Engineer: The target is a bacterial DUF6285 domain-containing protein.

Target sequence: MQDRPDSGELLDAIADFLRGQANEATDRWHRFQFQVAANSLTILSREFKQEDSHLENDWRHLDNLLGEEVRPAQRPDLVAALRRRHEELCSGIRAGEFDAPEREAELLEFLWQTVTDKVAITNPKELR

Starting minibinder: MEKLSEKEIIREELWEEAEEVIRDIMKELLDDEDFFSFNTFEQLADKIMLKAIEEYEDGKISLRVLLFAMAIYLNPKAFKELFDEFLEEQ

The two are predicted to dock like this:
């Protein structure tokens, strides 16, 4: 069974086409719009390739910080649960529940992974 | 009505300091015309946090201030409110 091109490959191919159109455009507004569209598709391609592992990592960190919960099987439910648990973590940090040095080290590790995972999708050149 | 404990006062001061760190970074980023052309609100928040981490690594803010900024970042409603207030002041 053949599964090419996958969604990431399709998105990359379309982004490459749009960048070619931007290079050929003589109108500044059309060049800008082609670049924006191409960048958006590149972000979607990275998201398709990377986000499942990022959500799994996020869930694992939250289990370590907040206690284990059953991980939702469906992505929409998982995303909603992650959002809720992020808000729970925010409240706990503000209330001083993580003031111990070992807990602060765990929070810093989570912060670093969360921010770098997101930036790797949206703007990886910032990770230098 | 009871007074806030010393720990509660320190935490509120840390929260306010974290908000100011975020505001200062937002002010620096507003001069980046290309940034507004290509970024969503979530991308802006991510970049702000990356810069806050850099300030911690450079010794400009404490670990606890950084972690309170993280708490704001993890709460999209709080972060959105801070951003909207910042824009109204400009």
């Amino acid at each position: 069974m053949q599964d090419r091109p996958d969604s990431g490959e399709l998105l990359d191919a379309i982004a490459d086409f749009l960048r070619g159109q931007a290079n050929e455009a003589t109108d500044r507004w059309h060049r800008f719009q082609f670049q924006v569209a191409a960048n958006s598709l590149t972000i979607l391609s990275r998201e398709f390739k990377q986000e499942d592992s990022h959500l799994e990592n996020d869930w694992r960190h939250l289990d370590n910080l907040l206690g284990e919960e059953v991980r939702p099987a469906q992505r929409p439910d998982l995303v909603a649960a992650l959002r809720r648990r992020h808000e729970e973590l925010c409240s706990g940090i503000r209330a001083g529940e993580f003031d111990a040095p070992e807990r602060e080290a765990e929070l810093l590790e989570f912060l670093w992974q969360t921010v770098t995972d997101k930036v790797a999708i949206t703007n990886p050149k910032e990770l230098r | 009505m009871e007074k806030l404990s010393e720990k509660e006062i320190i935490r509120e001061e840390l929260w306010e300091e974290a908000e100011e760190v975020i505001r200062d970074i937002m002010k620096e980023l507003l001069d980046d015309e290309d940034f507004f052309s290509f970024n969503t609100f979530e991308q802006l928040a991510d970049k702000i946090m990356l810069k806050a981490i850099e300030e911690y690594e450079d010794g400009k803010i404490s670990l606890r201030v950084l972690l309170f900024a993280m708490a704001i970042y993890l709460n999209p409603k709080a972060f959105k409110e801070l951003f909207d207030e910042f824009l109204e002041e400009q």

Analyst: Every structure and binding effect discussed here is predicted by computation rather than measured.

Engineer: What do the binder substitutions A71L and N75L do?

Analyst: The modelled interface deteriorates sharply. Binder Ala71, in helix 3, sits against target Cys90 and Ile93, while loop residue Asn75 grazes that cysteine. The candidate cannot be placed reliably on the target. Leucine may be too bulky at 71, though the two substitutions are not separated.

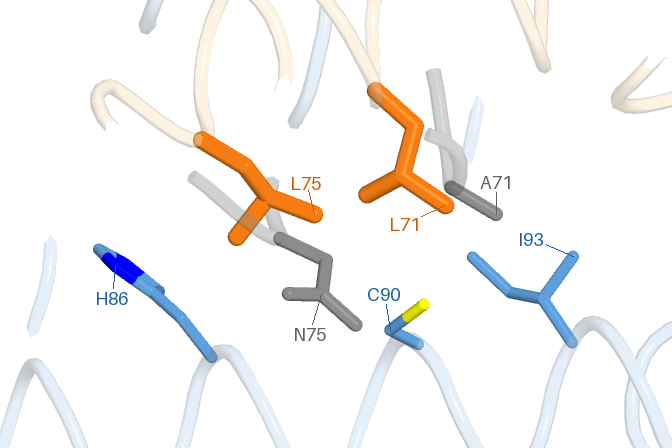
A71L and N75L near target His86, Cys90 and Ile93, with old side chains gray, new ones orange and target residues blue. Throughout, dashed lines are the polar contacts of just the one model drawn; some don't hold up in repeat predictions, and the text doesn't count them.

Engineer: How about E12S with M70I?

Analyst: The modelled interface deteriorates. In binder helix 1, serine loses Glu12's salt bridge to target Arg94. In helix 3, Met70 reaches target Phe110 and Leu111, whereas the shorter, branched isoleucine reaches only Leu111. Either loss could matter.

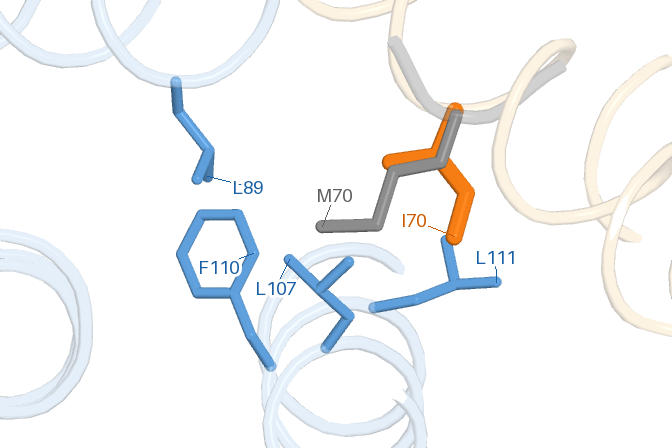
M70I beside target Leu107, Phe110 and Leu111.

Engineer: And F38R with L50V?

Analyst: The modelled interface holds about level, so neither is kept. Binder loop residue 38 loses only a faint contact with target Asn39. In helix 2, Leu50 rests against target Val115 and Glu126, while valine just brushes Val115 and Val119. New contacts from helix 3 may compensate.

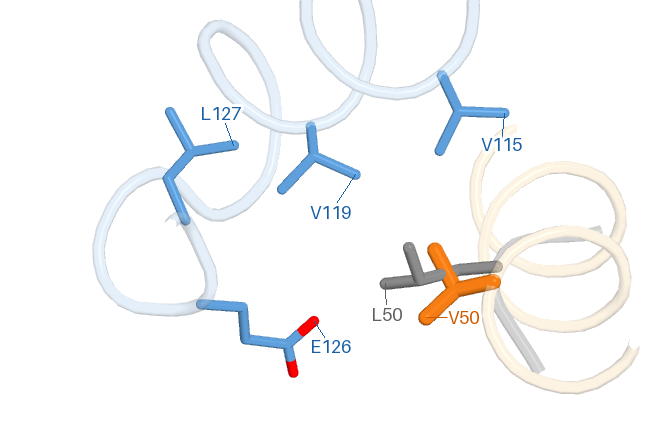
L50V near target Val115, Val119 and Glu126.

Engineer: What happens with R64Y and Y73Q?

Analyst: There is a large deterioration in the modelled interface. Tyrosine at binder position 64 hydrogen-bonds to target Asp99 and Glu104 but cannot retain arginine's salt bridge to Glu104. Further along helix 3, glutamine loses Tyr73's contact with target Val115. Both a charge pair and hydrophobic packing disappear, plausibly outweighing polar contacts gained elsewhere.

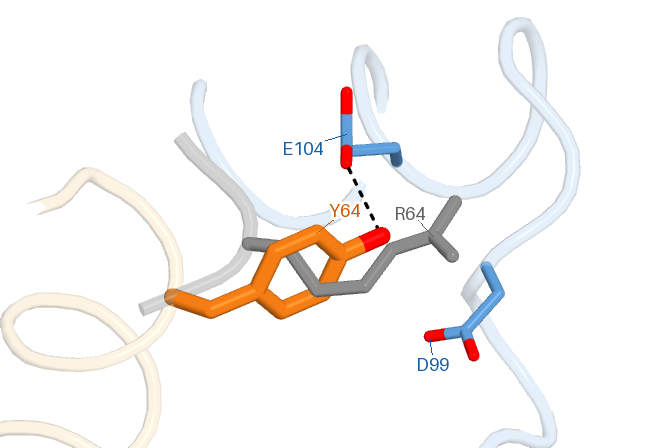
R64Y with target Asp99 and Glu104.

Engineer: What about E12L and L67I?

Analyst: This candidate's modelled interface deteriorates. Binder position 12 again loses its salt bridge to target Arg94. Isoleucine at 67, in helix 3, still meets target Glu104 but no longer Leu107, and other binder residues lose contact with target Leu111. The altered branching may disturb nearby packing.

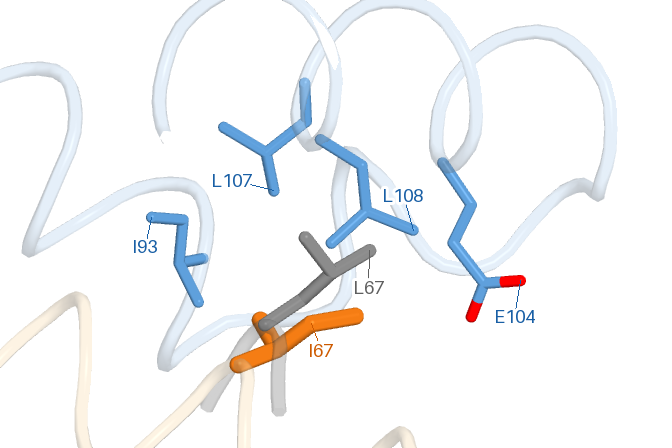
L67I near target Glu104 and Leu107.

Engineer: How do I53F and F68L fare?

Analyst: The modelled interface improves, making this the best design so far. In binder helix 2, Ile53 touches target Leu111, Trp112 and Val115; phenylalanine lies against Leu108 and Trp112. In helix 3, leucine keeps Phe68's contact with target Ile93 but drops Arg94. An aromatic ring may suit the surface beside the tryptophan, although either substitution could supply the gain.

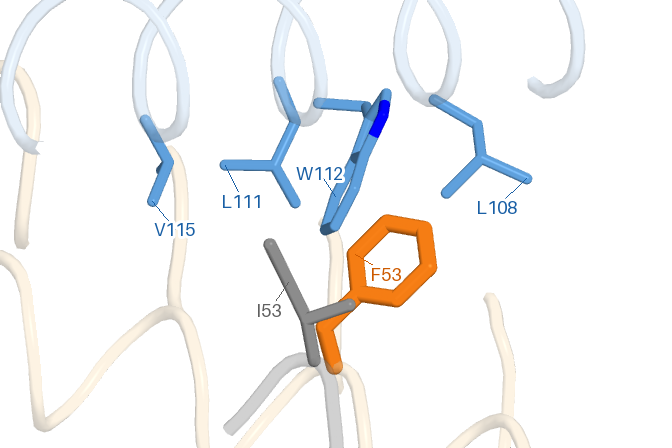
I53F among target Leu108, Leu111, Trp112 and Val115.

Engineer: On that design, what do K47N and L63D do?

Analyst: They make the modelled interface deteriorate. Binder Lys47, in helix 2, forms a salt bridge with target Glu126, which neutral asparagine scarcely reaches. In helix 3, Leu63 lies against target Glu104 and Leu108; aspartate instead puts a negative charge near that glutamate, probably causing repulsion.

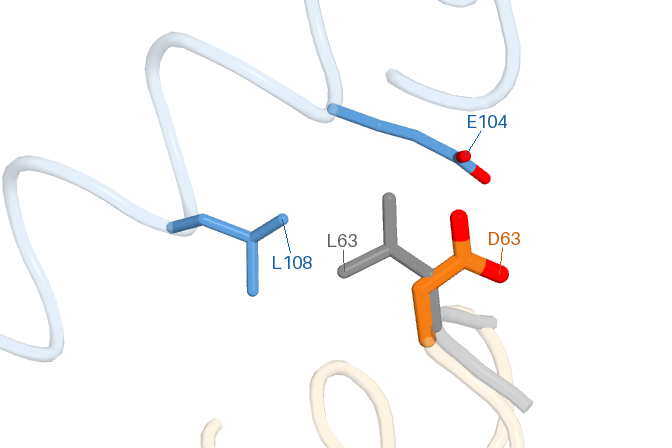
L63D beside target Glu104 and Leu108.

Engineer: And L63K together with L68M?

Analyst: The modelled interface is essentially unchanged, and neither carries forward. Binder Lys63 preserves the contacts with target Glu104 and Leu108, presumably through its long hydrocarbon stem. Methionine at 68 trades target Ile93 for Arg94.

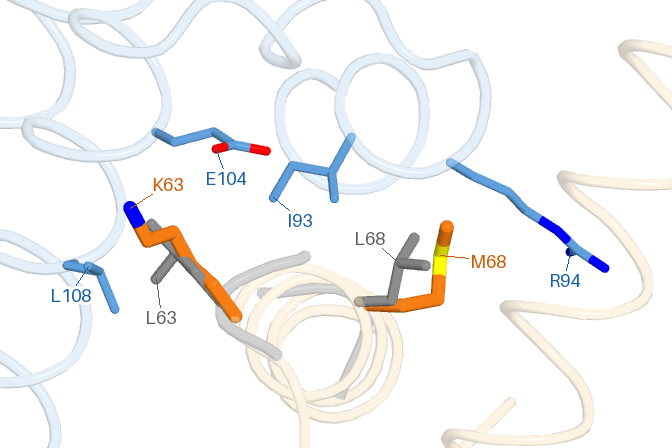
L63K and L68M with target Ile93, Arg94, Glu104 and Leu108.

Engineer: What comes of F53S and Y56V?

Analyst: The modelled interface deteriorates greatly. Small, polar serine gives up binder Phe53's packing against target Leu108 and Trp112, leaving only a glancing touch on the tryptophan. Also in helix 2, valine loses Tyr56's marginal contact with target Leu108. The ring at 53 seems the larger loss, but that is an inference.

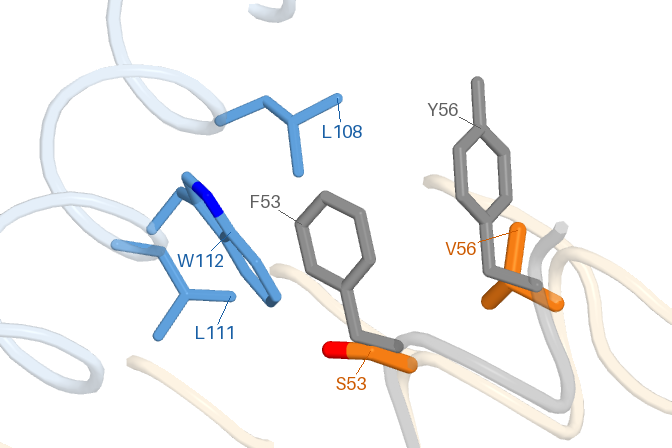
F53S and Y56V near target Leu108, Leu111 and Trp112.

Engineer: How about K47L and L74T?

Analyst: Here the modelled interface deteriorates. Leucine at binder position 47 still touches target Glu126 but cannot pair with its charge. In helix 3, Leu74 sits against target Cys90, while the smaller threonine merely skims His86. Both candidates that remove the binder's Lys47 fare worse, suggesting its charge helps, though neither isolates it.

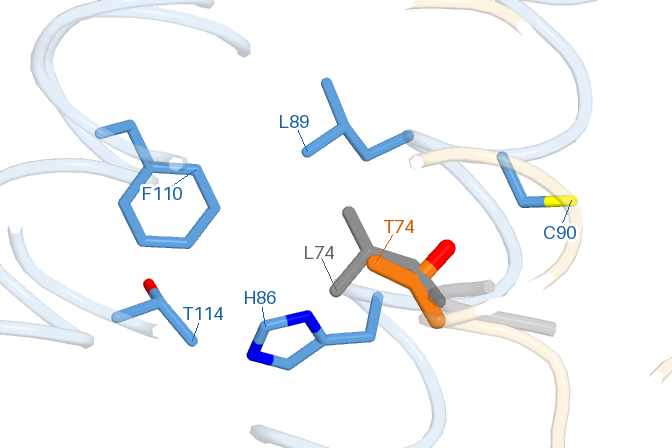
L74T near target His86, Leu89 and Cys90.

Engineer: What do W15Y and S37L give?

Analyst: The modelled interface improves, and both join the best design so far. In binder helix 1, tyrosine lies against target Arg94 just as tryptophan does. Loop residue Ser37 has no stable partner, and leucine only grazes target Phe32. Some packing is lost elsewhere, so the contacts do not readily explain the gain.

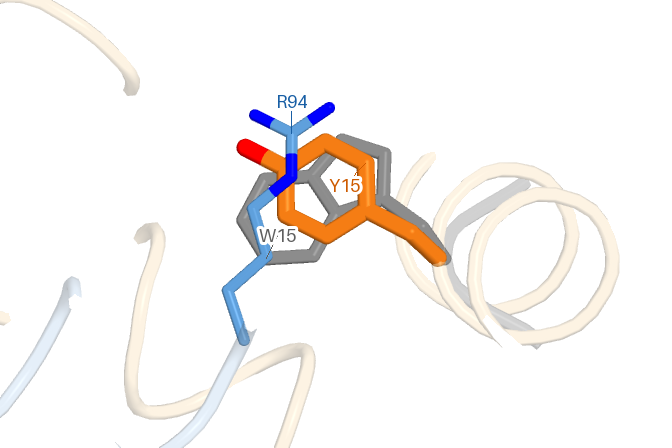
W15Y beside target Arg94.

Engineer: From there, what about R64K and L67A?

Analyst: The modelled interface deteriorates with this pair. Binder Arg64 forms salt bridges with target Asp99 and Glu104; lysine touches Asp99 but makes neither bridge, so positive charge alone may not suffice. Alanine replaces binder Leu67's packing against target Glu104 and Leu107 with faint hydrophobic contacts.

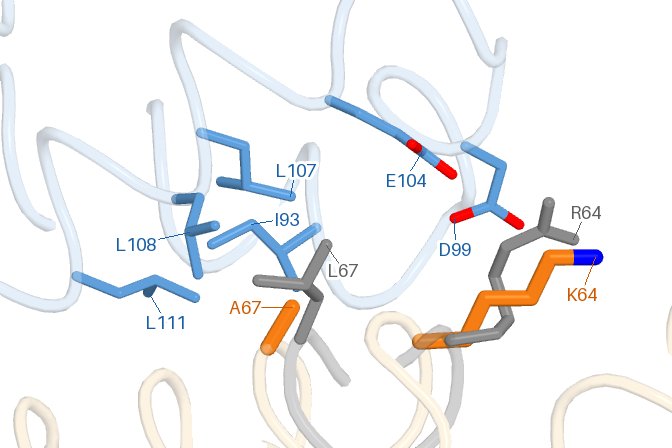
R64K and L67A near target Asp99, Glu104 and Leu107.

Engineer: And L66F with L68E?

Analyst: The modelled interface deteriorates severely, despite new contacts. In binder helix 3, phenylalanine at 66 keeps target Leu111 and adds Leu108, while glutamate at 68 exchanges packing against target Ile93 for a salt bridge to Arg94. However, binder Met49 loses target Leu111, and binder Phe53 loses target Leu108. The new ring may crowd out its neighbours.

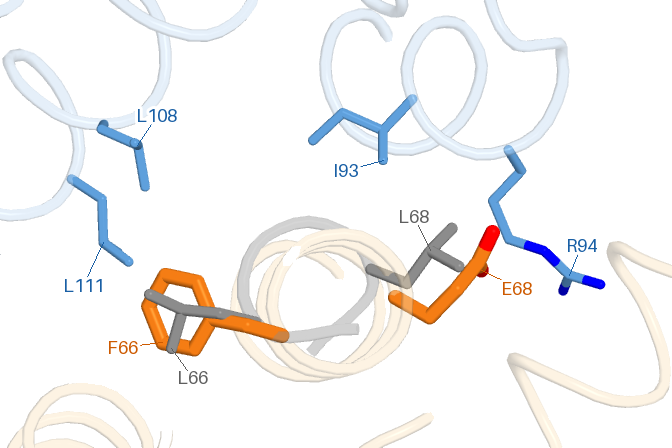
L66F and L68E with target Ile93, Arg94, Leu108 and Leu111.

Engineer: What is the result of E12K and L66P?

Analyst: A steep deterioration of the modelled interface, with no reliable placement of the binder. Beforehand, binder Glu12 pairs with target Arg94, and binder Leu66 touches target Leu111. Lysine could repel the arginine, and proline could disrupt helix 3.

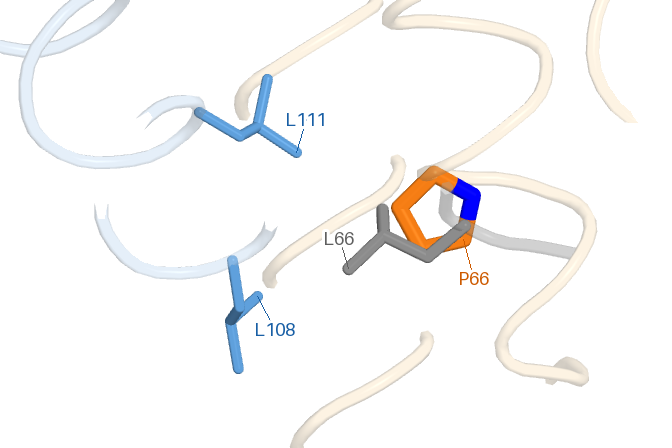
L66P laid onto the earlier design's pose, near target Leu108 and Leu111.

Engineer: How does a candidate with T40S and L68N do?

Analyst: The modelled interface stays much the same, and neither is adopted. Binder loop position 40 has no lasting target contact either way. Asparagine at 68 only brushes target Ile93 and Arg94, suggesting leucine's packing against Ile93 is dispensable. Binder Arg64 also gains a hydrogen bond to the backbone of target Asp99.

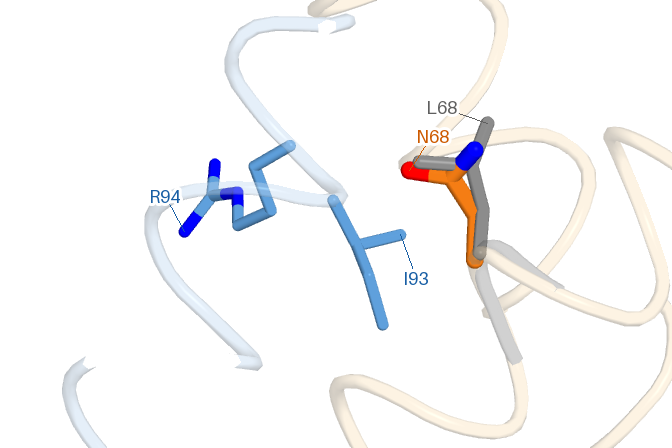
L68N beside target Ile93 and Arg94.

Engineer: And R11N with L68N?

Analyst: Little changes in the modelled interface, so the best design so far stands. In helix 1, binder Arg11 hydrogen-bonds to the backbone of target Ile93, touches Arg94 and pairs with Asp99. Asparagine instead bonds to the backbone of target Ala95, perhaps partly compensating. Binder Asn68 again makes only light contact.

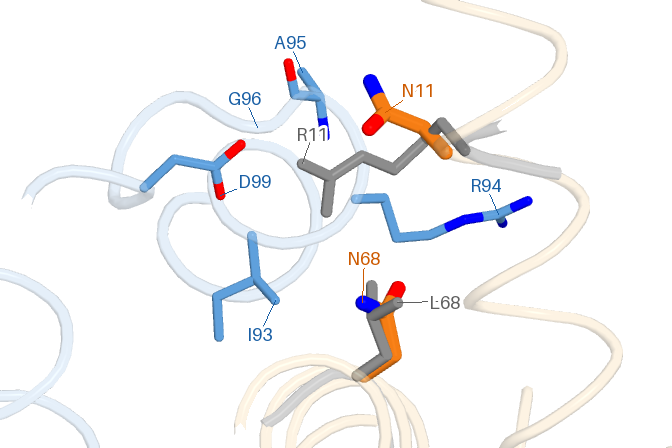
R11N and L68N near target Ile93, Arg94, Ala95 and Asp99.

Engineer: Which design is best overall?

Analyst: The one carrying W15Y, S37L, I53F and F68L. Its modelled interface is greatly improved over the start and is predicted with confidence.

Final sequence: MEKLSEKEIIREELYEEAEEVIRDIMKELLDDEDFFLFNTFEQLADKIMLKAFEEYEDGKISLRVLLLAMAIYLNPKAFKELFDEFLEEQ

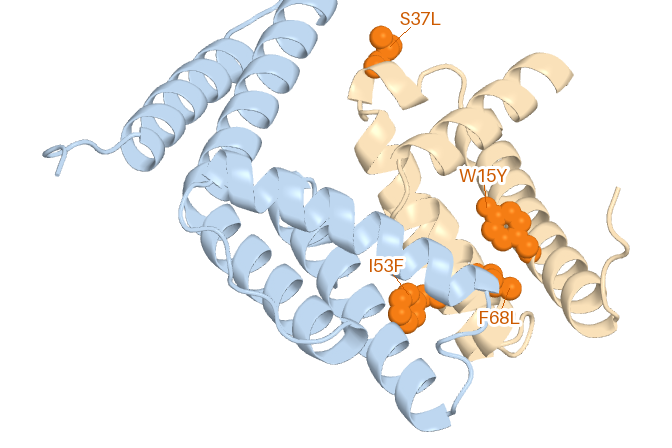
The whole final complex, with the target pale blue, the binder pale orange and the side chains changed by W15Y, S37L, I53F and F68L as orange spheres.

Engineer: What does this target want from a binder?

Analyst: The predictions favor hydrophobic packing from binder helices 2 and 3 against target Leu107, Leu108, Phe110, Leu111, Trp112 and Val115. On the binder, that means phenylalanine at 53, leucines at 66 and 67, methionines at 49 and 70, and tyrosine at 73. Near target Cys90, they favor keeping a small residue at binder position 71 and leucine at 74.

Around that core, they favor complementary charges: binder Glu12 with target Arg94, binder Lys47 with target Glu126, and binder Arg64 with target Asp99 and Glu104. Binder positions 11, 50 and 68 appear more tolerant, and 63 accepts leucine or lysine.

Because the substitutions come in pairs, these individual preferences remain inferences. The predictions weigh against removing those charge pairs, shrinking binder residues 53 or 67, adding bulk at 66 or 71, placing an acid at 63, or putting proline in helix 3.